A phenylalanine in a loop just ahead of a strand is the lone aromatic residue on one patch of bacterial ribosome-binding factor A, the target of the nanobody followed here. Every structure and outcome below came from a computed prediction of the interface, and none was measured.

Target sequence: MSQGSRRERVADLLRSELSELLTRTVKDPGLGFVTLTRVDLTADLQHARVYYTCIGDQQACQNSAKALERAAPFLRRQIGKRLHLKRIPELRFNFDESIGHHERIQELLDGLGLSAQANQATLNDDDAE

Starting nanobody: QVQLQESGGGLVQAGGSLRLSCAKSGRSFRIINMGWFRQAPGKEREFVAAIRWNSDSTNYADSVKGRFTILRDKGMNTAYLQMNSLEPEDTAVYYCAAQVGDPDSRDQEVFWGQGTQVTVSS

Folding the sequences together gives this model.
């Protein structure tokens, strides 16, 4: 496996574990309809950009962004405990511009939900390390 | 499989009230958020209201604040949208949405209901 492939696998693992922590553990009242889409790790593995989308009006999405920012230190600590990583990256949450507000609205109008966009996620390889 | 069962729509006079319900089936999936969106003819679908399942926190579109209330019953996996002081501008198809945690992959998915028509006559 190349070095980039290992980085991608760690990024996918982080996305999966962060999604679970947001579901089960974070109880911040500002956190709304948030879905983590991908994680970009720096080459030195010290920083992770965690991309997300949200559903809601502008204020609900802004509240979610603030809730994610508030949760970042806690999530980093929990990731370190859960994954036993030798190096735990700092977390930054960024709205995922690549999925686009337009694409989500188009799917709703066509009767397709976020499940159609999640088809890429359902095709993710299992990490059989 | 997650399915959402919506009910409660219909025709009502301006100033009246309706209560929508949305029940999630598929017991293995955990509800994270539930909410409603609506789409009037010729318009884009817009957010109406949402509730975070574990914290009971709510968010509302400005156009419905003070008139609509979203509630949940955790035991029935059901959200309710109480719509009071209805206006003709509230006429739309209302879609329930549920964000759930997939027990197999730890990923989150959003499922949509079939939609229910709400018509407010003046």
């Amino acid at each position: 496996m190349s070095q980039g492939s290992r980085r991608e696998r760690v990024a996918d693992l982080l996305r999966s574990e962060l999604s679970e922590l947001l579901t089960r553990t974070v109880k911040d009242p500002g956190l709304g309809f948030v879905t983590l889409t991908r994680v970009d790790l720096t080459a030195d593995l010290q920083h992770a950009r965690v991309y997300y989308t949200c559903i809601g009006d502008q204020q609900a999405c802004q509240n979610s962004a603030k809730a994610l920012e508030r949760a970042a230190p806690f999530l980093r600590r929990q990731i370190g405990k859960r994954l036993h990583l030798k190096r735990i990256p700092e977390l930054r949450f960024n709205f995922d511009e690549s999925i686009g507000h337009h694409e989500r609205i188009q799917e709703l109008l066509d009767g397709l939900g976020l499940s159609a966009q999640a088809n890429q996620a359902t095709l993710n390889d299992d990490d059989a390390e | 499989q997650v399915q959402l069962q919506e009910s409660g729509g219909g025709l009502v006079q301006a100033g009246g009230s309706l209560r929508l319900s949305c029940a999630k089936s598929g017991r293995s999936f955990r509800i994270i958020n539930m909410g409603w969106f609506r789409q009037a003819p010729g318009k884009e679908r817009e957010f109406v209201a949402a509730i975070r399942w574990n914290s009971d926190s709510t968010n509302y579109a400005d156009s419905v604040k003070g008139r609509f209330t979203i509630l949940r019953d955790k035991g029935m996996n059901t959200a309710y949208l109480q719509m009071n002081s209805l206006e003709p501008e509230d006429t739309a198809v209302y879609y329930c949405a549920a964000q759930v945690g997939d027990p197999d992959s730890r990923d989150q998915e959003v499922f949509w209901g079939q939609g229910t028509q709400v018509t407010v006559s003046s």

Residues are numbered sequentially along each chain, without an antibody numbering scheme. Each variant was made from, and compared with, the best nanobody so far, called the incumbent.

The first variant carried R52W in CDR2. The starting nanobody could not be placed reliably on the target, so R52 had no assignable partners. The variant scored below the incumbent, and its placement was also uncertain, leaving no structural explanation.

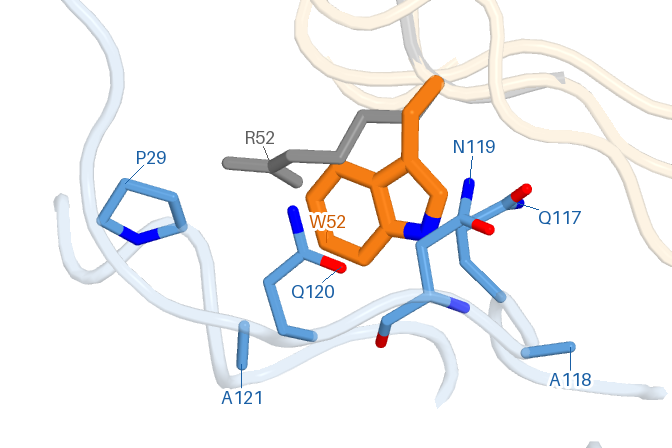
R52W near target P29 and Q117 to A121, with the old binder laid onto the new pose, the old side chain gray, the new one orange and target residues blue. Only one of the repeated predictions is pictured each time, with dashes for its possible hydrogen bonds; the description keeps to bonds found in a majority of the models.

Q99Y+V110Q changed two CDR3 residues, likewise without known partners. The calculation disfavored the pair, and again no dependable pose emerged.

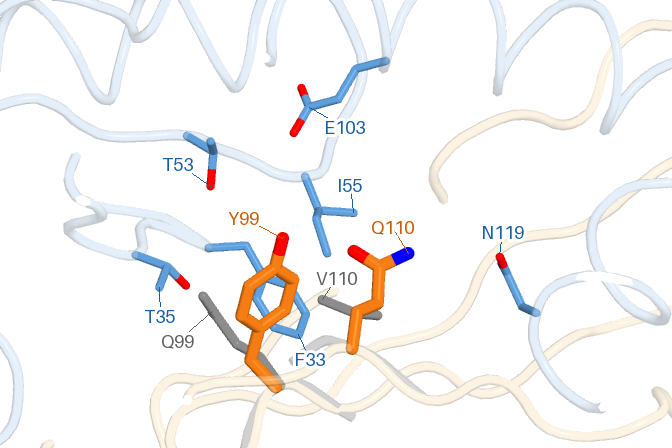
Q99Y+V110Q near target F33, T35 and I55, with the old binder laid onto the new pose.

R52N+R106K replaced arginines in CDR2 and CDR3 whose contacts were undefined. It scored about level with the start, which remained the incumbent, and the placement stayed unresolved.

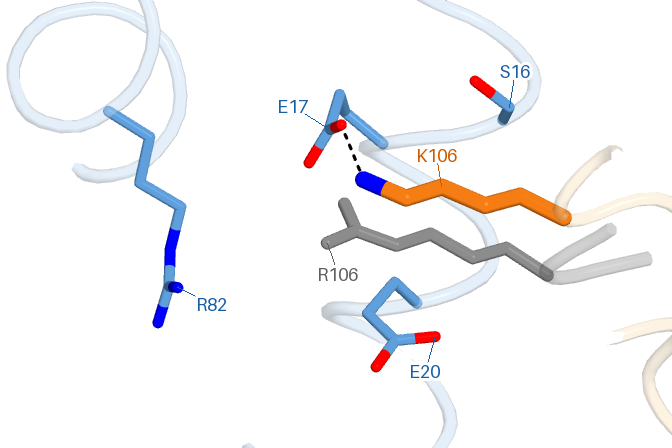
R106K with target S16, E17, E20 and R82.

I32V+G101F trimmed a CDR1 side chain and put an aromatic ring in CDR3, at positions with no established contacts. This variant scored above the incumbent and replaced it. A credible pose appeared, with binder F101 lying against S19, E20 and T23 of a target helix and binder V32 also meeting T23. The ring plausibly supplied a packing surface that glycine lacked, although the two edits were not tested separately.

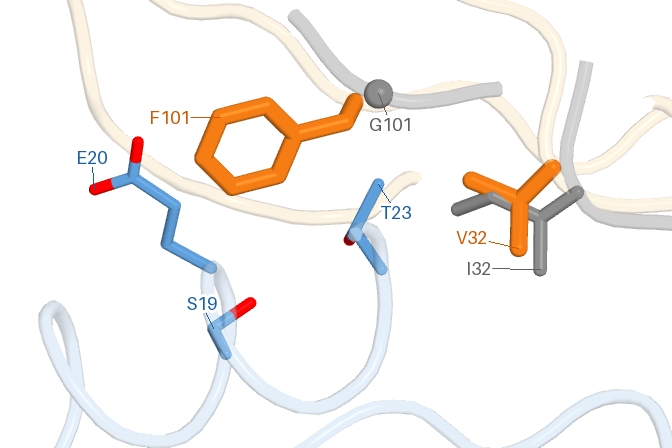
I32V+G101F with target S19, E20 and T23.

M34V shortened a CDR1 residue that only grazed target F33. The calculation was indifferent, and the edit was not kept. Valine grazed the same ring, suggesting a peripheral position, though framework F37 lost its contact with target G56.

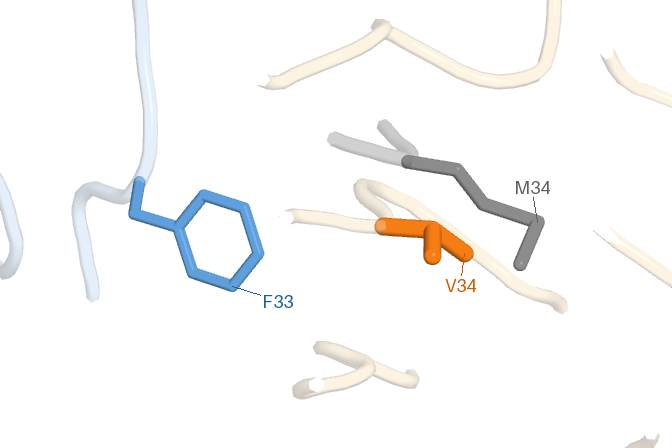
M34V beside target F33.

R52M+N59L altered CDR2, where R52 hydrogen-bonded to the backbone of target L22 and V26, and N59 brushed target P29. The pair was disfavored. M52 rested against target K27 and L59 against P29, while binder Q108 lost its hydrogen bond to target T23 and binder E46 approached the like-charged target D57. Methionine's side chain cannot donate hydrogen bonds, a likely cost that gains elsewhere did not cover, but either edit could have been responsible.

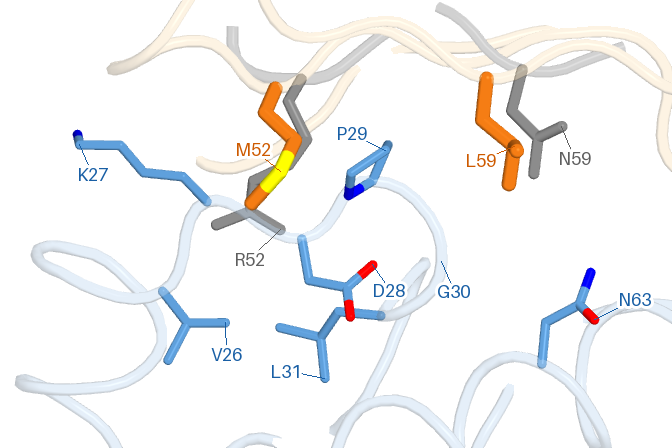
R52M+N59L along the target loop from V26 to L31.

V32K+F101N put polar side chains where binder V32 met target T23 and F101 covered target S19, E20 and T23. It scored far below the incumbent. The nanobody could no longer be placed with confidence, suggesting that the pose depended on nonpolar packing at one or both positions.

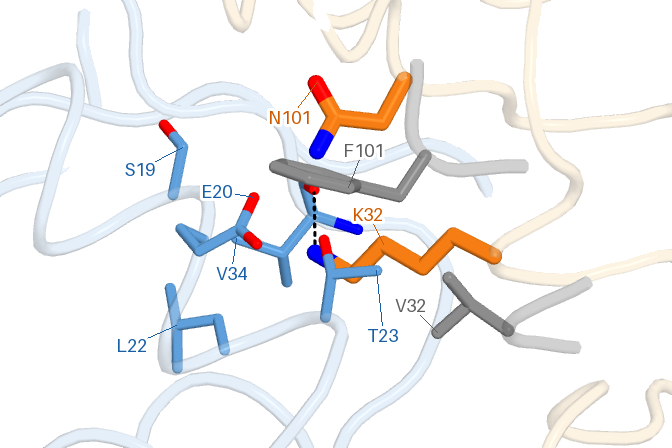
V32K+F101N with target S19, E20, L22 and T23.

R30I replaced a CDR1 arginine that touched target T23 and lay close to target R24. The calculation favored it, making it the incumbent. Isoleucine kept the T23 contact without setting one positive charge near another, probably the source of the benefit. Elsewhere, binder Q99 gained a hydrogen bond to target T35, and binder R52 traded a backbone bond at target V26 for one at L31.

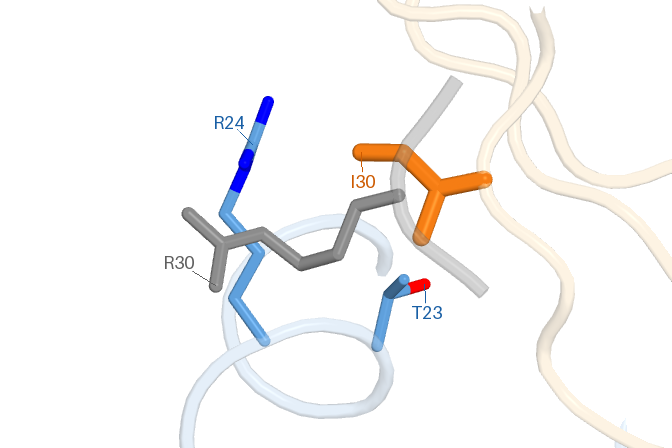
R30I with target T23 and R24.

Q108M exchanged a CDR3 glutamine that hydrogen-bonded to target T23. The variant scored above the incumbent and was carried forward. Methionine settled against target S19, T23 and T35, and binder N54 gained a hydrogen bond to the T23 backbone. Serine and threonine offer carbon surfaces as well as hydroxyls, which may explain why a flexible nonpolar chain suited this spot.

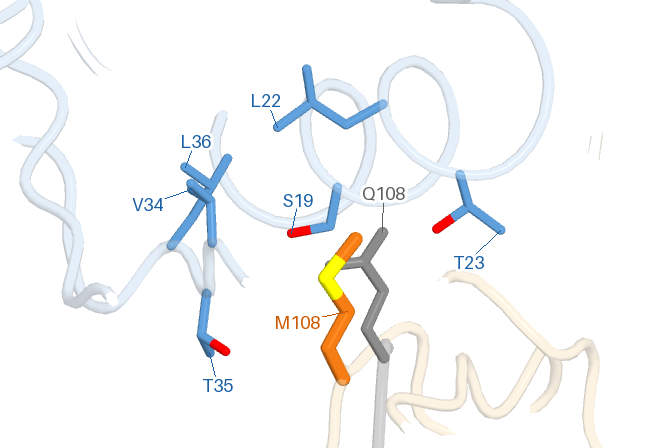
Q108M among target S19, L22, T23 and T35.

R52W was then tried in this background, where the arginine bonded to the backbone of target L22 and V26 and leaned on L31. It was strongly disfavored. Tryptophan packed against target V26 and L31, but the arginine's bonds vanished, the pose moved, and binder N54 lost its bond to target T23. A rigid ring apparently could not stand in for a long donor that reached backbone carbonyls.

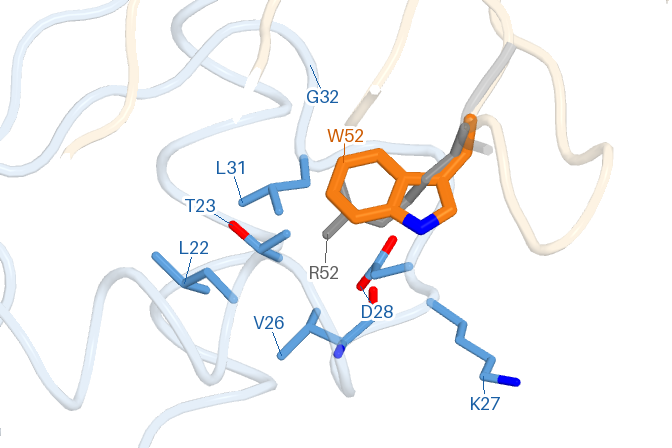
R52W with target L22, T23, V26 and L31.

D107N+V110I edited CDR3, where D107 formed a salt bridge with target R15 and V110 touched target I55. Favored by the calculation, both edits entered the incumbent. N107 held R15 through a hydrogen bond, and I110 stayed against I55. The larger isoleucine may have packed more closely, but the partners were unchanged and did not clearly explain the gain.

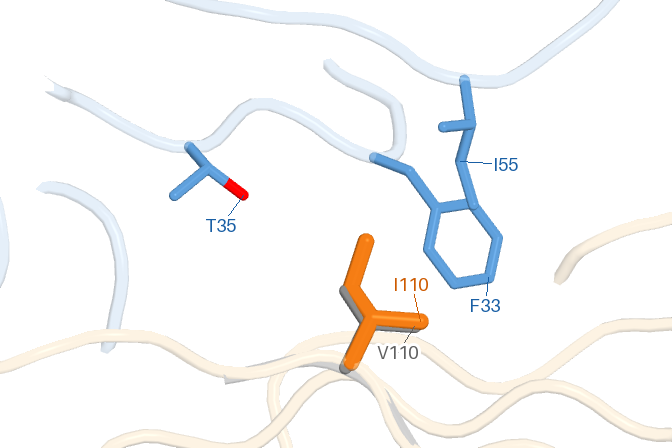
V110I near target F33, T35 and I55, with the old binder laid onto the new pose.

V32M+N33V changed CDR1 neighbors: V32 touched target T23, while N33 bonded to the backbone of target G32 and lay against F33. The result was essentially a tie, and the incumbent stayed. M32 reached target L31 as well as T23, and V33 packed against G32 and F33 without the hydrogen bond. Added packing, here and nearby, may have offset that loss.

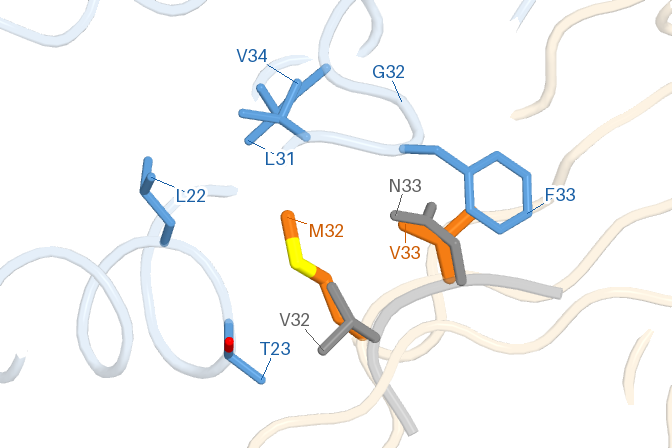
V32M+N33V with target T23, L31, G32 and F33.

I30R+F101G restored two starting residues, removing the isoleucine on target T23 and the ring on target S19, E20 and T23. The variant fell far below the incumbent. G101 made no lasting contact, R30 again sat by the positive target R24, and the pose shifted. Lost packing and renewed repulsion probably both contributed.

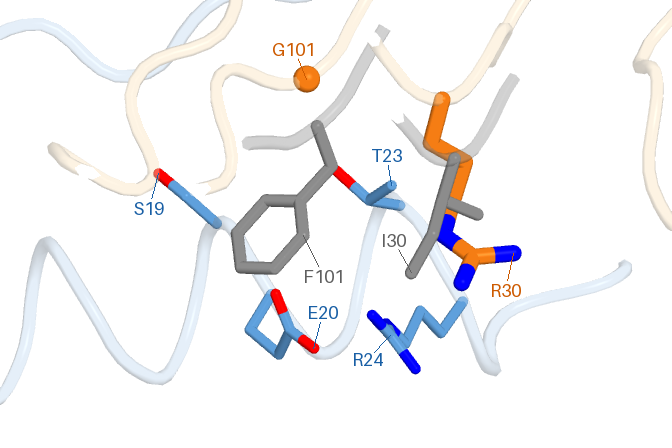
I30R+F101G with target S19, E20, T23 and R24.

N33H enlarged the binder residue that bonded to target G32 and touched F33. The calculation disfavored it. Histidine packed against both and bonded to the target L31 backbone instead, but binder R52, N54 and S55 lost contacts with target L31, V26 and K27, respectively. The bulkier ring seemed to unsettle the neighboring CDR2.

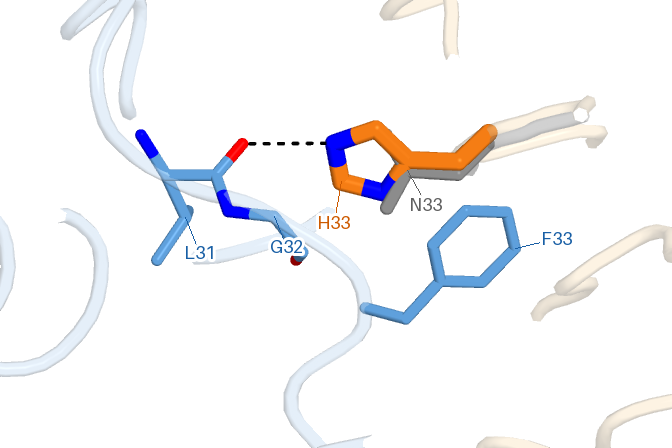
N33H with target L31, G32 and F33.

N33A+F101G removed the amide bonded to target G32 and the ring lying on the target helix. It was heavily disfavored. A33 still touched target F33, but G101 found no stable partner, the nanobody shifted, and binder N54 lost its bond to target V26. Every variant that gave up F101 had suffered a large drop, which implicated the ring, although each carried a second edit.

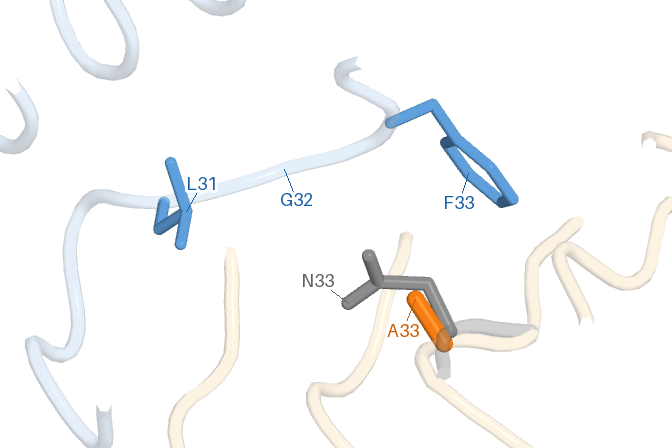
N33A with target L31, G32 and F33.

M34L swapped the binder methionine at the fringe of target F33. It scored about the same as the incumbent and was not adopted. Leucine, like valine, made only glancing contact, consistent with a minor role for this side chain.

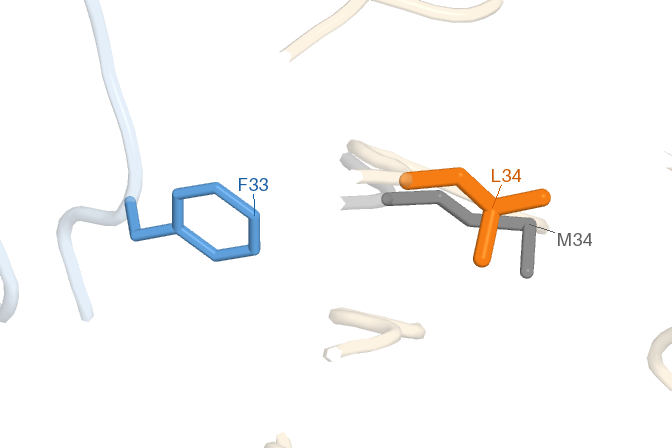
M34L beside target F33.

The best design was therefore R30I+I32V+G101F+D107N+Q108M+V110I, which scored far above the start and had a confidently predicted interface.

Final nanobody: QVQLQESGGGLVQAGGSLRLSCAKSGRSFIIVNMGWFRQAPGKEREFVAAIRWNSDSTNYADSVKGRFTILRDKGMNTAYLQMNSLEPEDTAVYYCAAQVFDPDSRNMEIFWGQGTQVTVSS

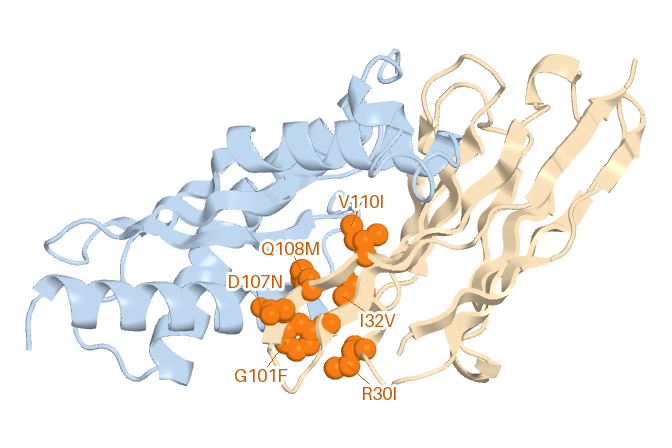
The whole final complex, with the target pale blue, the binder pale orange and side chains that differ from the start as orange spheres.

Against this target, the predictions favored nonpolar cover for the helix around S19 and T23: an aromatic ring at binder position 101, methionine at 108, and aliphatic residues at 30 and 32. The helix's charged residues took polar partners, with binder R106 forming salt bridges to target E17 and E20 and binder N107 hydrogen-bonding to target R15.

The target backbone from L22 to G32 was best served by hydrogen-bonding side chains, namely arginine at binder position 52 and compact asparagines at 33 and 54, although valine at 33 was tolerated alongside V32M. Target F33 was surrounded by binder N33, A50, A97 and Q99, and target I55 by the hydrophobic binder residues F37, I110 and W112. Several of these roles, including that of N54, rested on the modelled structure alone.

The predictions argued against a positive charge at binder position 30 beside target R24, tryptophan in place of R52, histidine at 33, and above all the combinations that replaced F101 with a small or polar residue.